Student: Which residue stands out at this site?

Tutor: An arginine on one of the target's helices, which the starting binder surrounds with both acidic and hydrophobic side chains.

Student: The target is an HTH merR-type domain-containing protein: MNPVPPRPTPTRPTSSRPTPSRRHAPRPELADARREGLHDIGEAAAASGVSARMIRHYEATGLIPPAARSFANYRLYSDADVHRLRFIQRARRLGFPIAQIATLLALWNDTGRASCDVKRLAEQHAAELAGRIAELQSMQRTLVELAERCGGDARPDCPILDDLAGSASTRSRRK

The starting minibinder is: SPSEEEVERIIKEAIRLFRKLLETGKEKDFNELMDFIIDNRDKDDERLKRFFMIIAEFALEFMERAEQQ

Predicted complex (target, then binder):
């Protein structure tokens, strides 16, 4: 009637982890991690559109948390990590600097998307971009004016070179 | 928080790994530098935090530029 022993704990047949020290939470095998929806770095890169190199960079600089590891030491990324990577990629495409992306991520984590002040940060960034556009337009106009005065002639009298060097006053030397 | 001597050792090792990356251009050396940074970035020292951000960015720029060549 009572078969048996519950089992003493199986063995592994080595059964489980022979090498590492005794940990309370063993690392999963890669196949098992994939069945639970975790991704290796190649899969996370494909799903997010962020290169594996950039994922490692973001991990090192703290924009994403350190990856968990499989038994064979592969880095494992959750669906939440993939969504975070997509967020970072889109913010980078909009021209946000890394420090502002870190702020946006912190707002996303703390208050949730519906209560976040993301609209205010986007409006601030758009105003910053408008200022950069005005600066670039001013530089463009200056270059066009200098190019017309330069005429494509010999270097020594080219105002583009003088303006770039910041040396109009030092150009009084011969040569 | 770490001692000045420990901070200097960490910086010297990160520079050694970075120089190795510059000589080889290999992804495994980039990843080794990133792993070193991840293992040490939680030390409570602002100089070290700034150094890690800078060297990680230089390593990335180097790898991206090498690929374009």
């Amino acid at each position: 009637m009572n078969p048996v022993p519950p089992r003493p704990t199986p063995t592994r047949p080595t059964s489980s982890r022979p090498t590492p020290s005794r940990r309370h939470a063993p690392r999963p095998e890669l196949a098992d991690a994939r069945r639970e929806g975790l991704h290796d770095i190649g899969e996370a890169a494909a799903a997010s559109g962020v290169s594996a190199r950039m994922i490692r960079h973001y991990e090192a600089t703290g924009l994403i948390p350190p990856a968990a590891r499989s038994f064979a030491n592969y880095r494992l990324y959750s669906d939440a990590d993939v969504h975070r990577l997509r967020f970072i990629q889109r913010a980078r495409r909009l021209g946000f600097p890394i420090a502002q992306i870190a702020t946006l991520l912190a707002l996303w984590n703390d208050t949730g998307r519906a209560s976040c002040d993301v609209k205010r940060l986007a409006e601030q960034h758009a105003a910053e971009l408008a200022g950069r556009i005005a600066e670039l337009q001013s530089m463009q106009r200056t270059l066009v004016e200098l190019a017309e005065r330069c005429g494509g002639d010999a270097r020594p009298d080219c105002p583009i070179l003088d303006d770039l060097a910041g040396s109009a006053s030092t150009r009084s030397r011969r040569k | 928080s770490p001692s000045e001597e420990e901070v200097e050792r960490i910086i010297k090792e990160a520079i050694r790994l970075f120089r190795k990356l510059l000589e080889t251009g290999k992804e495994k050396d980039f990843n080794e530098l990133m792993d070193f940074i991840i293992d040490n970035r939680d030390k409570d020292d602002e100089r070290l935090k700034r150094f890690f951000m800078i060297i990680a960015e230089f390593a990335l720029e180097f790898m991206e530029r090498a690929e374009q060549q």

Tutor: That arginine is the target's Arg53. The binder meets it and its neighbors with its second and third helices. All structures and binding effects here are computed, and experiments would have to confirm them.

Student: With the start as the reference, what does Glu27Asp/Asp35Glu do?

Tutor: The mutant ranks far lower, with no reliable bound arrangement. In the reference, binder Glu27 forms a salt bridge with target Arg53, and binder Asp35 with target Arg56, Arg69 and Arg75. Both changes keep the charge, so reach may matter: one side chain shortens and the other lengthens.

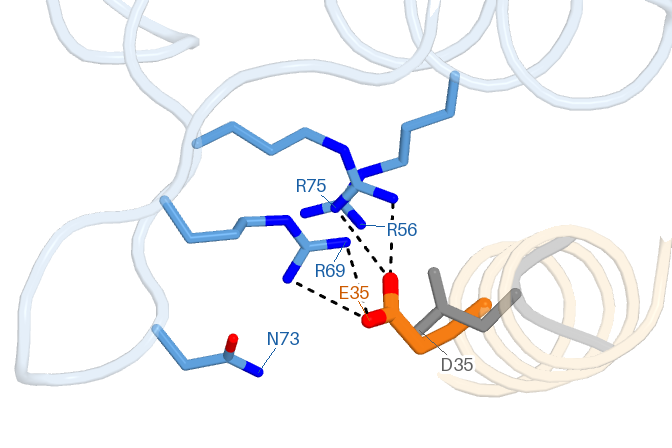
Asp35Glu beside target Arg56, Arg69 and Arg75, with the old side chain gray, the new one orange and the target blue. In every panel, a dashed line is a polar contact in that particular model; the text goes by what most predictions agree on, which may be fewer bonds.

Student: What about Arg41Met/Glu57Gly/Glu64Asn?

Tutor: Computed binding drops sharply, and the binder's placement becomes uncertain. Its loop residue Arg41 only grazes the target, but its Glu57 hydrogen-bonds to target His57 and its Glu64 pairs with target Arg53. Glycine removes the first interaction and can loosen a helix, while asparagine lacks the charge for the second.

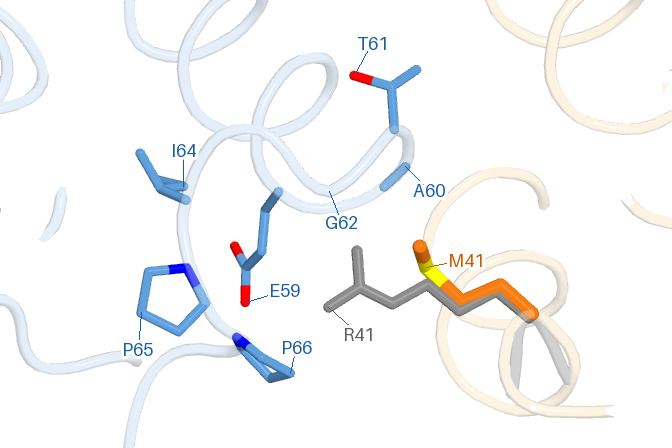
Arg41Met, overlaid on the reference pose, near target Glu59 to Gly62 and Ile64 to Pro66.

Student: And Ala56Leu/Glu64Gln?

Tutor: It comes out far behind in the prediction, without a dependable docking. Binder Ala56 sits at the edge of target His57 and Thr61, where leucine may be too bulky. Glutamine keeps the shape of binder Glu64 but cannot form its salt bridge with target Arg53. Either change could be responsible.

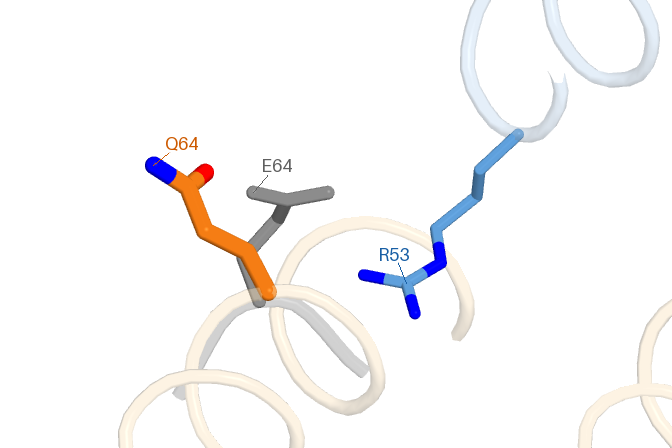
Glu64Gln, overlaid on the reference pose, beside target Arg53.

Student: How does Ile37Thr/Ile38Leu/Glu57Ser fare?

Tutor: The modelled interaction gets much weaker, and no convincing complex emerges. Both binder isoleucines rest against target Ala60, and Ile38 also reaches target Glu59 and Pro66. Threonine is more polar and leucine branches differently, which may spoil that fit. Serine may also be too short to reach target His57.

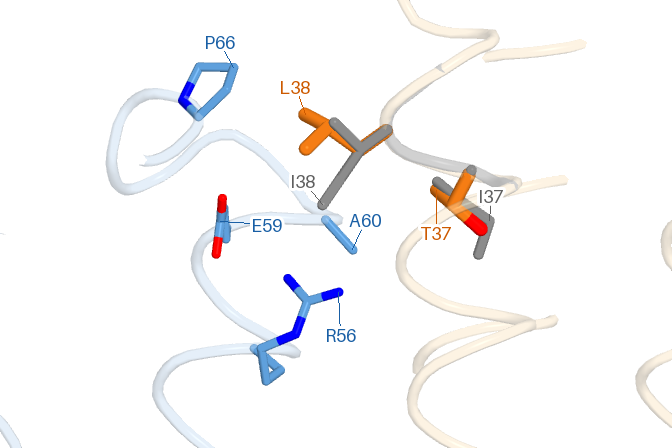
Ile38Leu and Ile37Thr, overlaid on the reference pose, with target Arg56, Glu59, Ala60 and Pro66.

Student: What happens with Met53Thr/Glu67Asp?

Tutor: The ranking is essentially unchanged, so the reference stays. Threonine gives up the contact of binder Met53 with target Thr61, while binder Asp67 keeps the salt bridge to target Arg53. Elsewhere, binder Asp39 replaces Asp35 as the partner of target Arg69, binder Arg41 settles against target Ala60, and the hydrogen bond to target His57 disappears. Gains and losses may cancel.

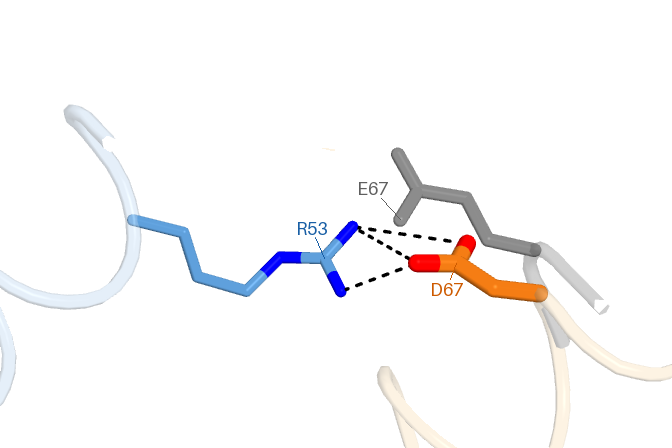
Glu67Asp beside target Arg53.

Student: And Phe30Leu alone?

Tutor: The predicted effect is strongly negative, leaving no trustworthy binding mode. Binder Phe30 lies against target Arg53. An aromatic ring offers arginine a broad face and can attract its positive charge, which leucine cannot do. With only one change, the loss belongs to this position, though that explanation is an inference.

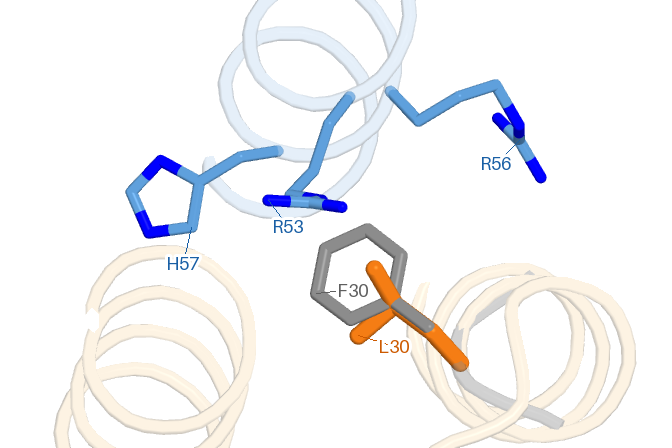
Phe30Leu, overlaid on the reference pose, with target Arg53, Arg56 and His57.

Student: What does Asn31Asp/Met53Thr give?

Tutor: Computed binding holds about level, and neither change is kept. Binder Asn31 only brushes target Arg56, whereas aspartate makes a salt bridge and a backbone hydrogen bond with it. Threonine again loses touch with target Thr61, which might offset the new pairing.

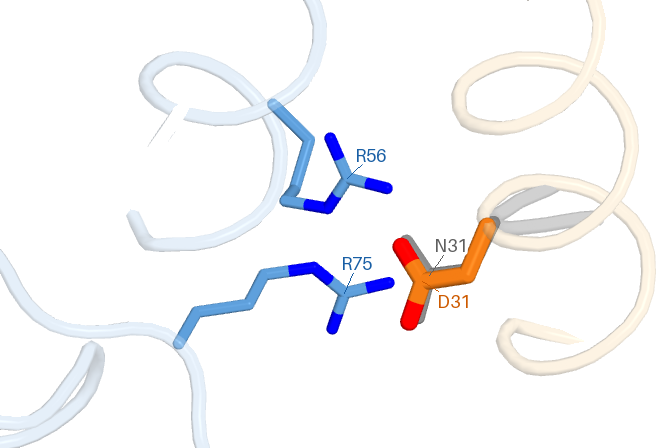
Asn31Asp with target Arg56 and Arg75.

Student: How about Met34Trp/Arg41Val/Leu60Ile?

Tutor: This mutant ranks much lower, and the model cannot place it with confidence. Binder Met34 fits against target Arg56 and Ala60, where a rigid tryptophan could crowd. Binder Leu60 nestles among target Arg53, Met54 and His57, and isoleucine branches closer to the backbone. Valine also shortens the loop side chain, so the cause remains unresolved.

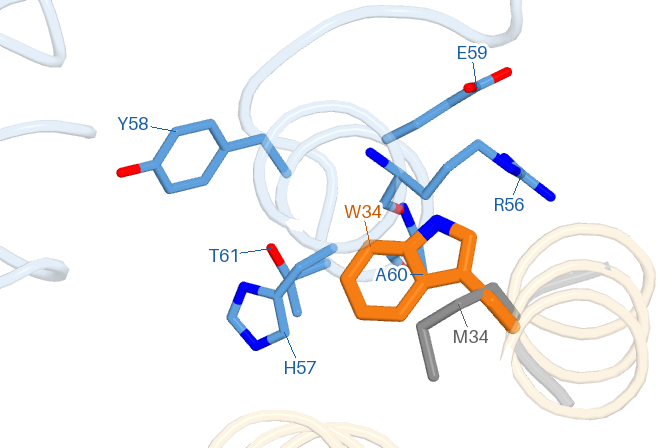
Met34Trp, overlaid on the reference pose, with target Arg56 through Thr61.

Student: What about Glu57Asn/Glu67Asp?

Tutor: The modelled interaction gets stronger, and this mutant becomes the reference. Binder Asn57 still hydrogen-bonds to target His57, and binder Asp67 still pairs with target Arg53, while binder Asp35 loses its link to target Arg69. The contacts do not explain the gain. Shorter side chains may have less freedom to lose on binding, but neither change appears alone.

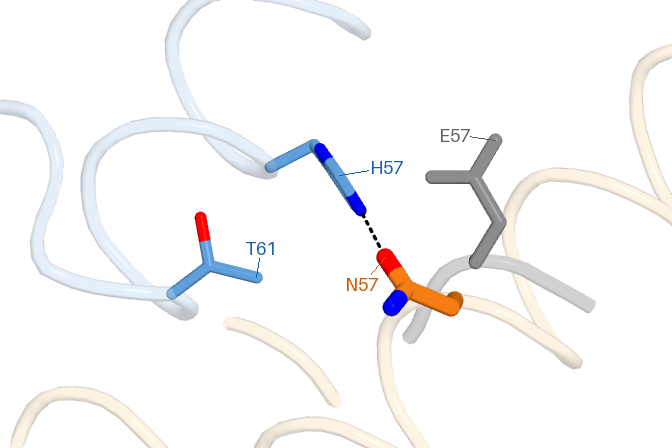
Glu57Asn with target His57 and Thr61.

Student: What does Ala56Gln do to that reference?

Tutor: Computed binding goes down. Where binder Ala56 hardly reaches the target, glutamine hydrogen-bonds to target His57 and Thr61 and presses against His57 and Ala60. Binder Asp35 also regains target Arg69. However, binder Asn57 loses its hydrogen bond to target His57, so the larger side chain may displace a better interaction. Added contacts need not improve a design.

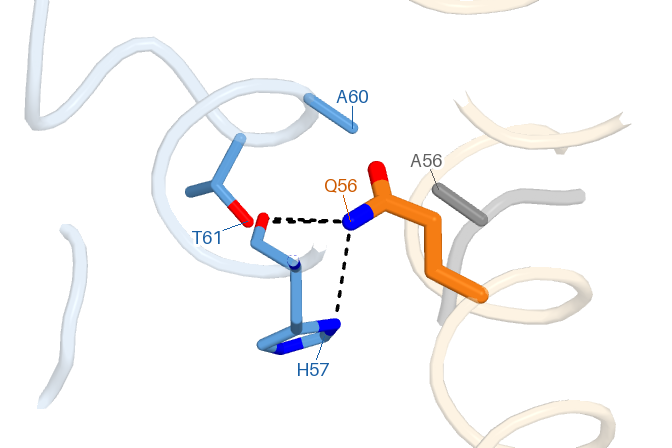
Ala56Gln with target His57, Ala60 and Thr61.

Student: And Asp35Glu/Arg41Asn/Leu60Phe?

Tutor: It falls far behind in the prediction, with no credible docked structure. In this reference, binder Asp35 pairs with target Arg56 and Arg75, and binder Arg41 hydrogen-bonds to the backbone of target Ala60 and Thr61. Glutamate may overshoot and asparagine fall short. Phenylalanine may also overfill the space binder Leu60 occupies beside target Met54.

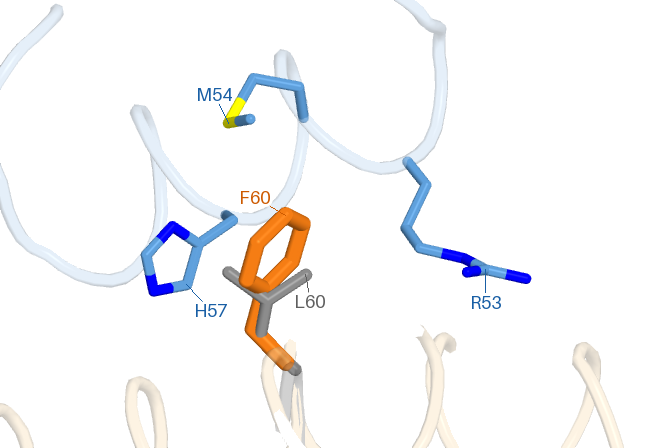
Leu60Phe with target Arg53, Met54 and His57.

Student: How does Met34Val/Ile37Phe compare?

Tutor: The predicted effect is negative. Valine keeps the contacts of binder Met34 with target Arg56 and Ala60, but phenylalanine loses the hold of binder Ile37 on target Ala60, and binder Ile38 loses that contact too. Binder Asp35 regains target Arg69, and binder Met63 adds a backbone hydrogen bond with target Arg53. Poorer coverage of the target's alanine plausibly outweighs those gains.

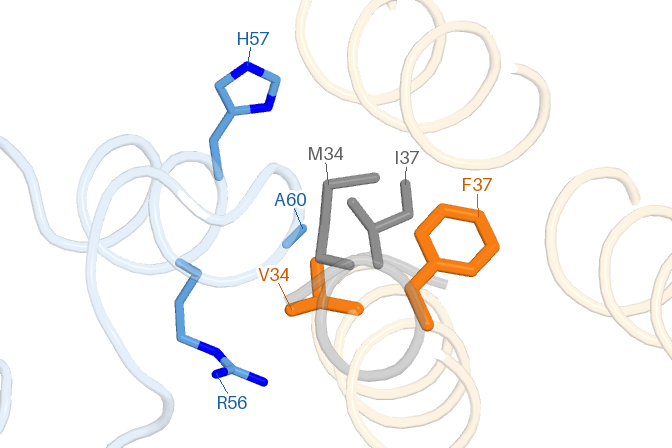
Met34Val and Ile37Phe with target Arg56, His57 and Ala60.

Student: What happens with Ile11Met/Phe18Leu/Asn31Asp?

Tutor: It ranks higher, and all three changes enter the reference. Binder Asn31, which by now touches and hydrogen-bonds to target Arg56, becomes an aspartate bridging target Arg56 and Arg75. Binder Asp35 recovers target Arg69, and binder Met63 gains a backbone hydrogen bond with target Arg53. Negative charge suits these arginines, but cannot take sole credit. The other changes lie in the binder's first helix, without lasting target contact, and could adjust its fold.

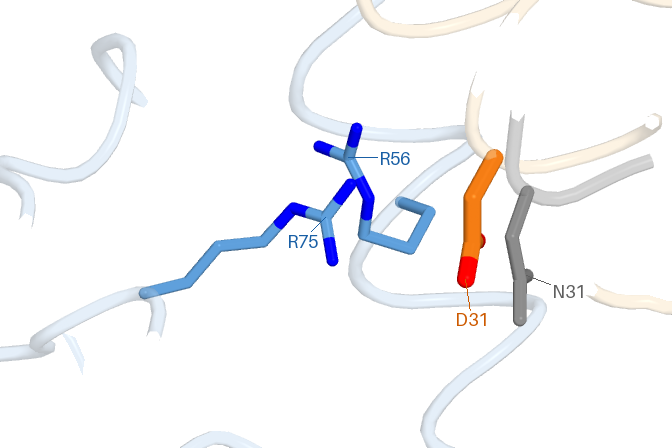
Asn31Asp with target Arg56 and Arg75.

Student: What about Ile37His/Ala56Met/Asn57Leu?

Tutor: Computed binding goes down steeply, and the binder finds no well-defined position. Histidine puts a polar ring where binder Ile37 meets target Ala60. Methionine adds bulk near target His57 and Thr61, and leucine cannot make the hydrogen bond from binder Asn57 to target His57. Any of these could contribute.

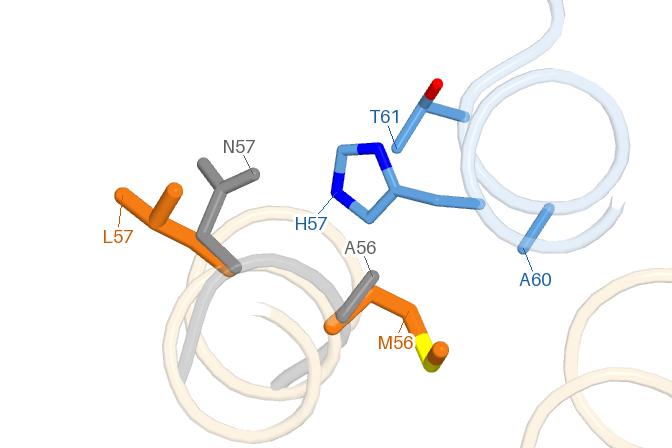
Asn57Leu and Ala56Met, overlaid on the reference pose, with target His57, Ala60 and Thr61.

Student: And Phe58Lys?

Tutor: It comes out ahead in the prediction and is kept. Neither side chain at this position in the binder's third helix makes lasting contact with the target, so the contacts offer no explanation. An effect on the binder's own fold or surface is possible.

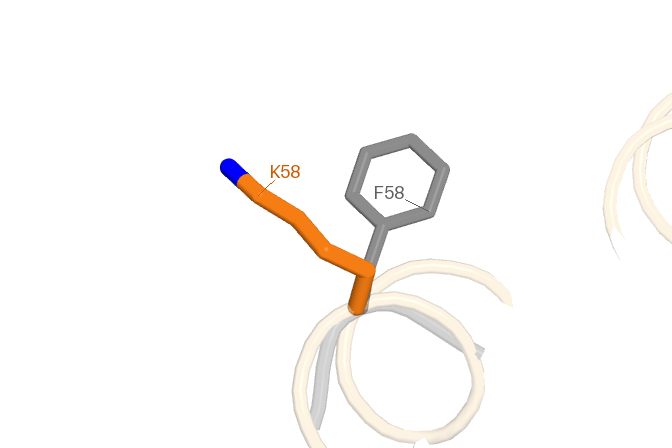
Phe58Lys on the binder, with no target residue close enough to be drawn.

Student: Which design is best overall?

Tutor: This last mutant, which ranks far above the start and has a confidently predicted interface. It carries Ile11Met/Phe18Leu/Asn31Asp/Glu57Asn/Phe58Lys/Glu67Asp.

Its sequence is: SPSEEEVERIMKEAIRLLRKLLETGKEKDFDELMDFIIDNRDKDDERLKRFFMIIANKALEFMERADQQ

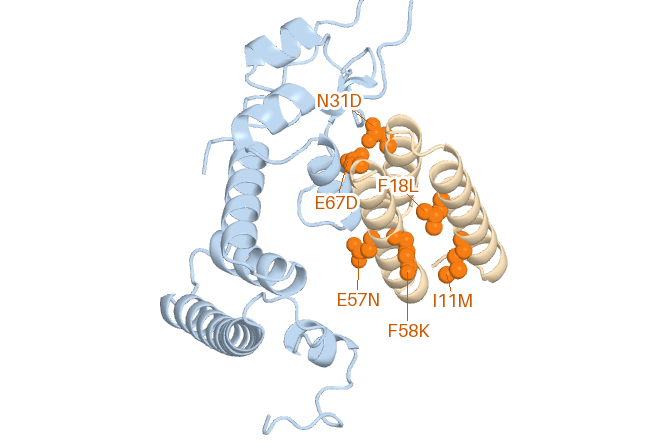
The final complex, with the target pale blue, the binder pale orange and the side chains that differ from the start as orange spheres.

Student: So what does this target want from a binder?

Tutor: The predictions favor acidic side chains facing its arginines, alongside closely fitted hydrophobic ones. Around target Arg53, that means binder Glu27 and Asp67 for charge, with Phe30, Leu60 and Met63 for packing. The ring of Phe30 has the most direct support. Binder Asp31 pairs with target Arg56, and binder Asp35 with target Arg56, Arg69 and Arg75.

Around target Ala60, they favor nonaromatic, hydrophobic side chains: binder Met34, Ile37 and Ile38. Near target His57, they favor a small Ala56 and a hydrogen-bonding Asn57 on the binder. Binder Met53 touches target Thr61, but mutants lacking that contact hold level.

They argue against leucine at binder position 30 and added bulk at 56. More tentatively, since these changes come in groups, avoid lengthening binder Asp35, reshaping Ile37 or Leu60, or neutralizing Glu64, although its salt bridge is not a steady feature of the final model.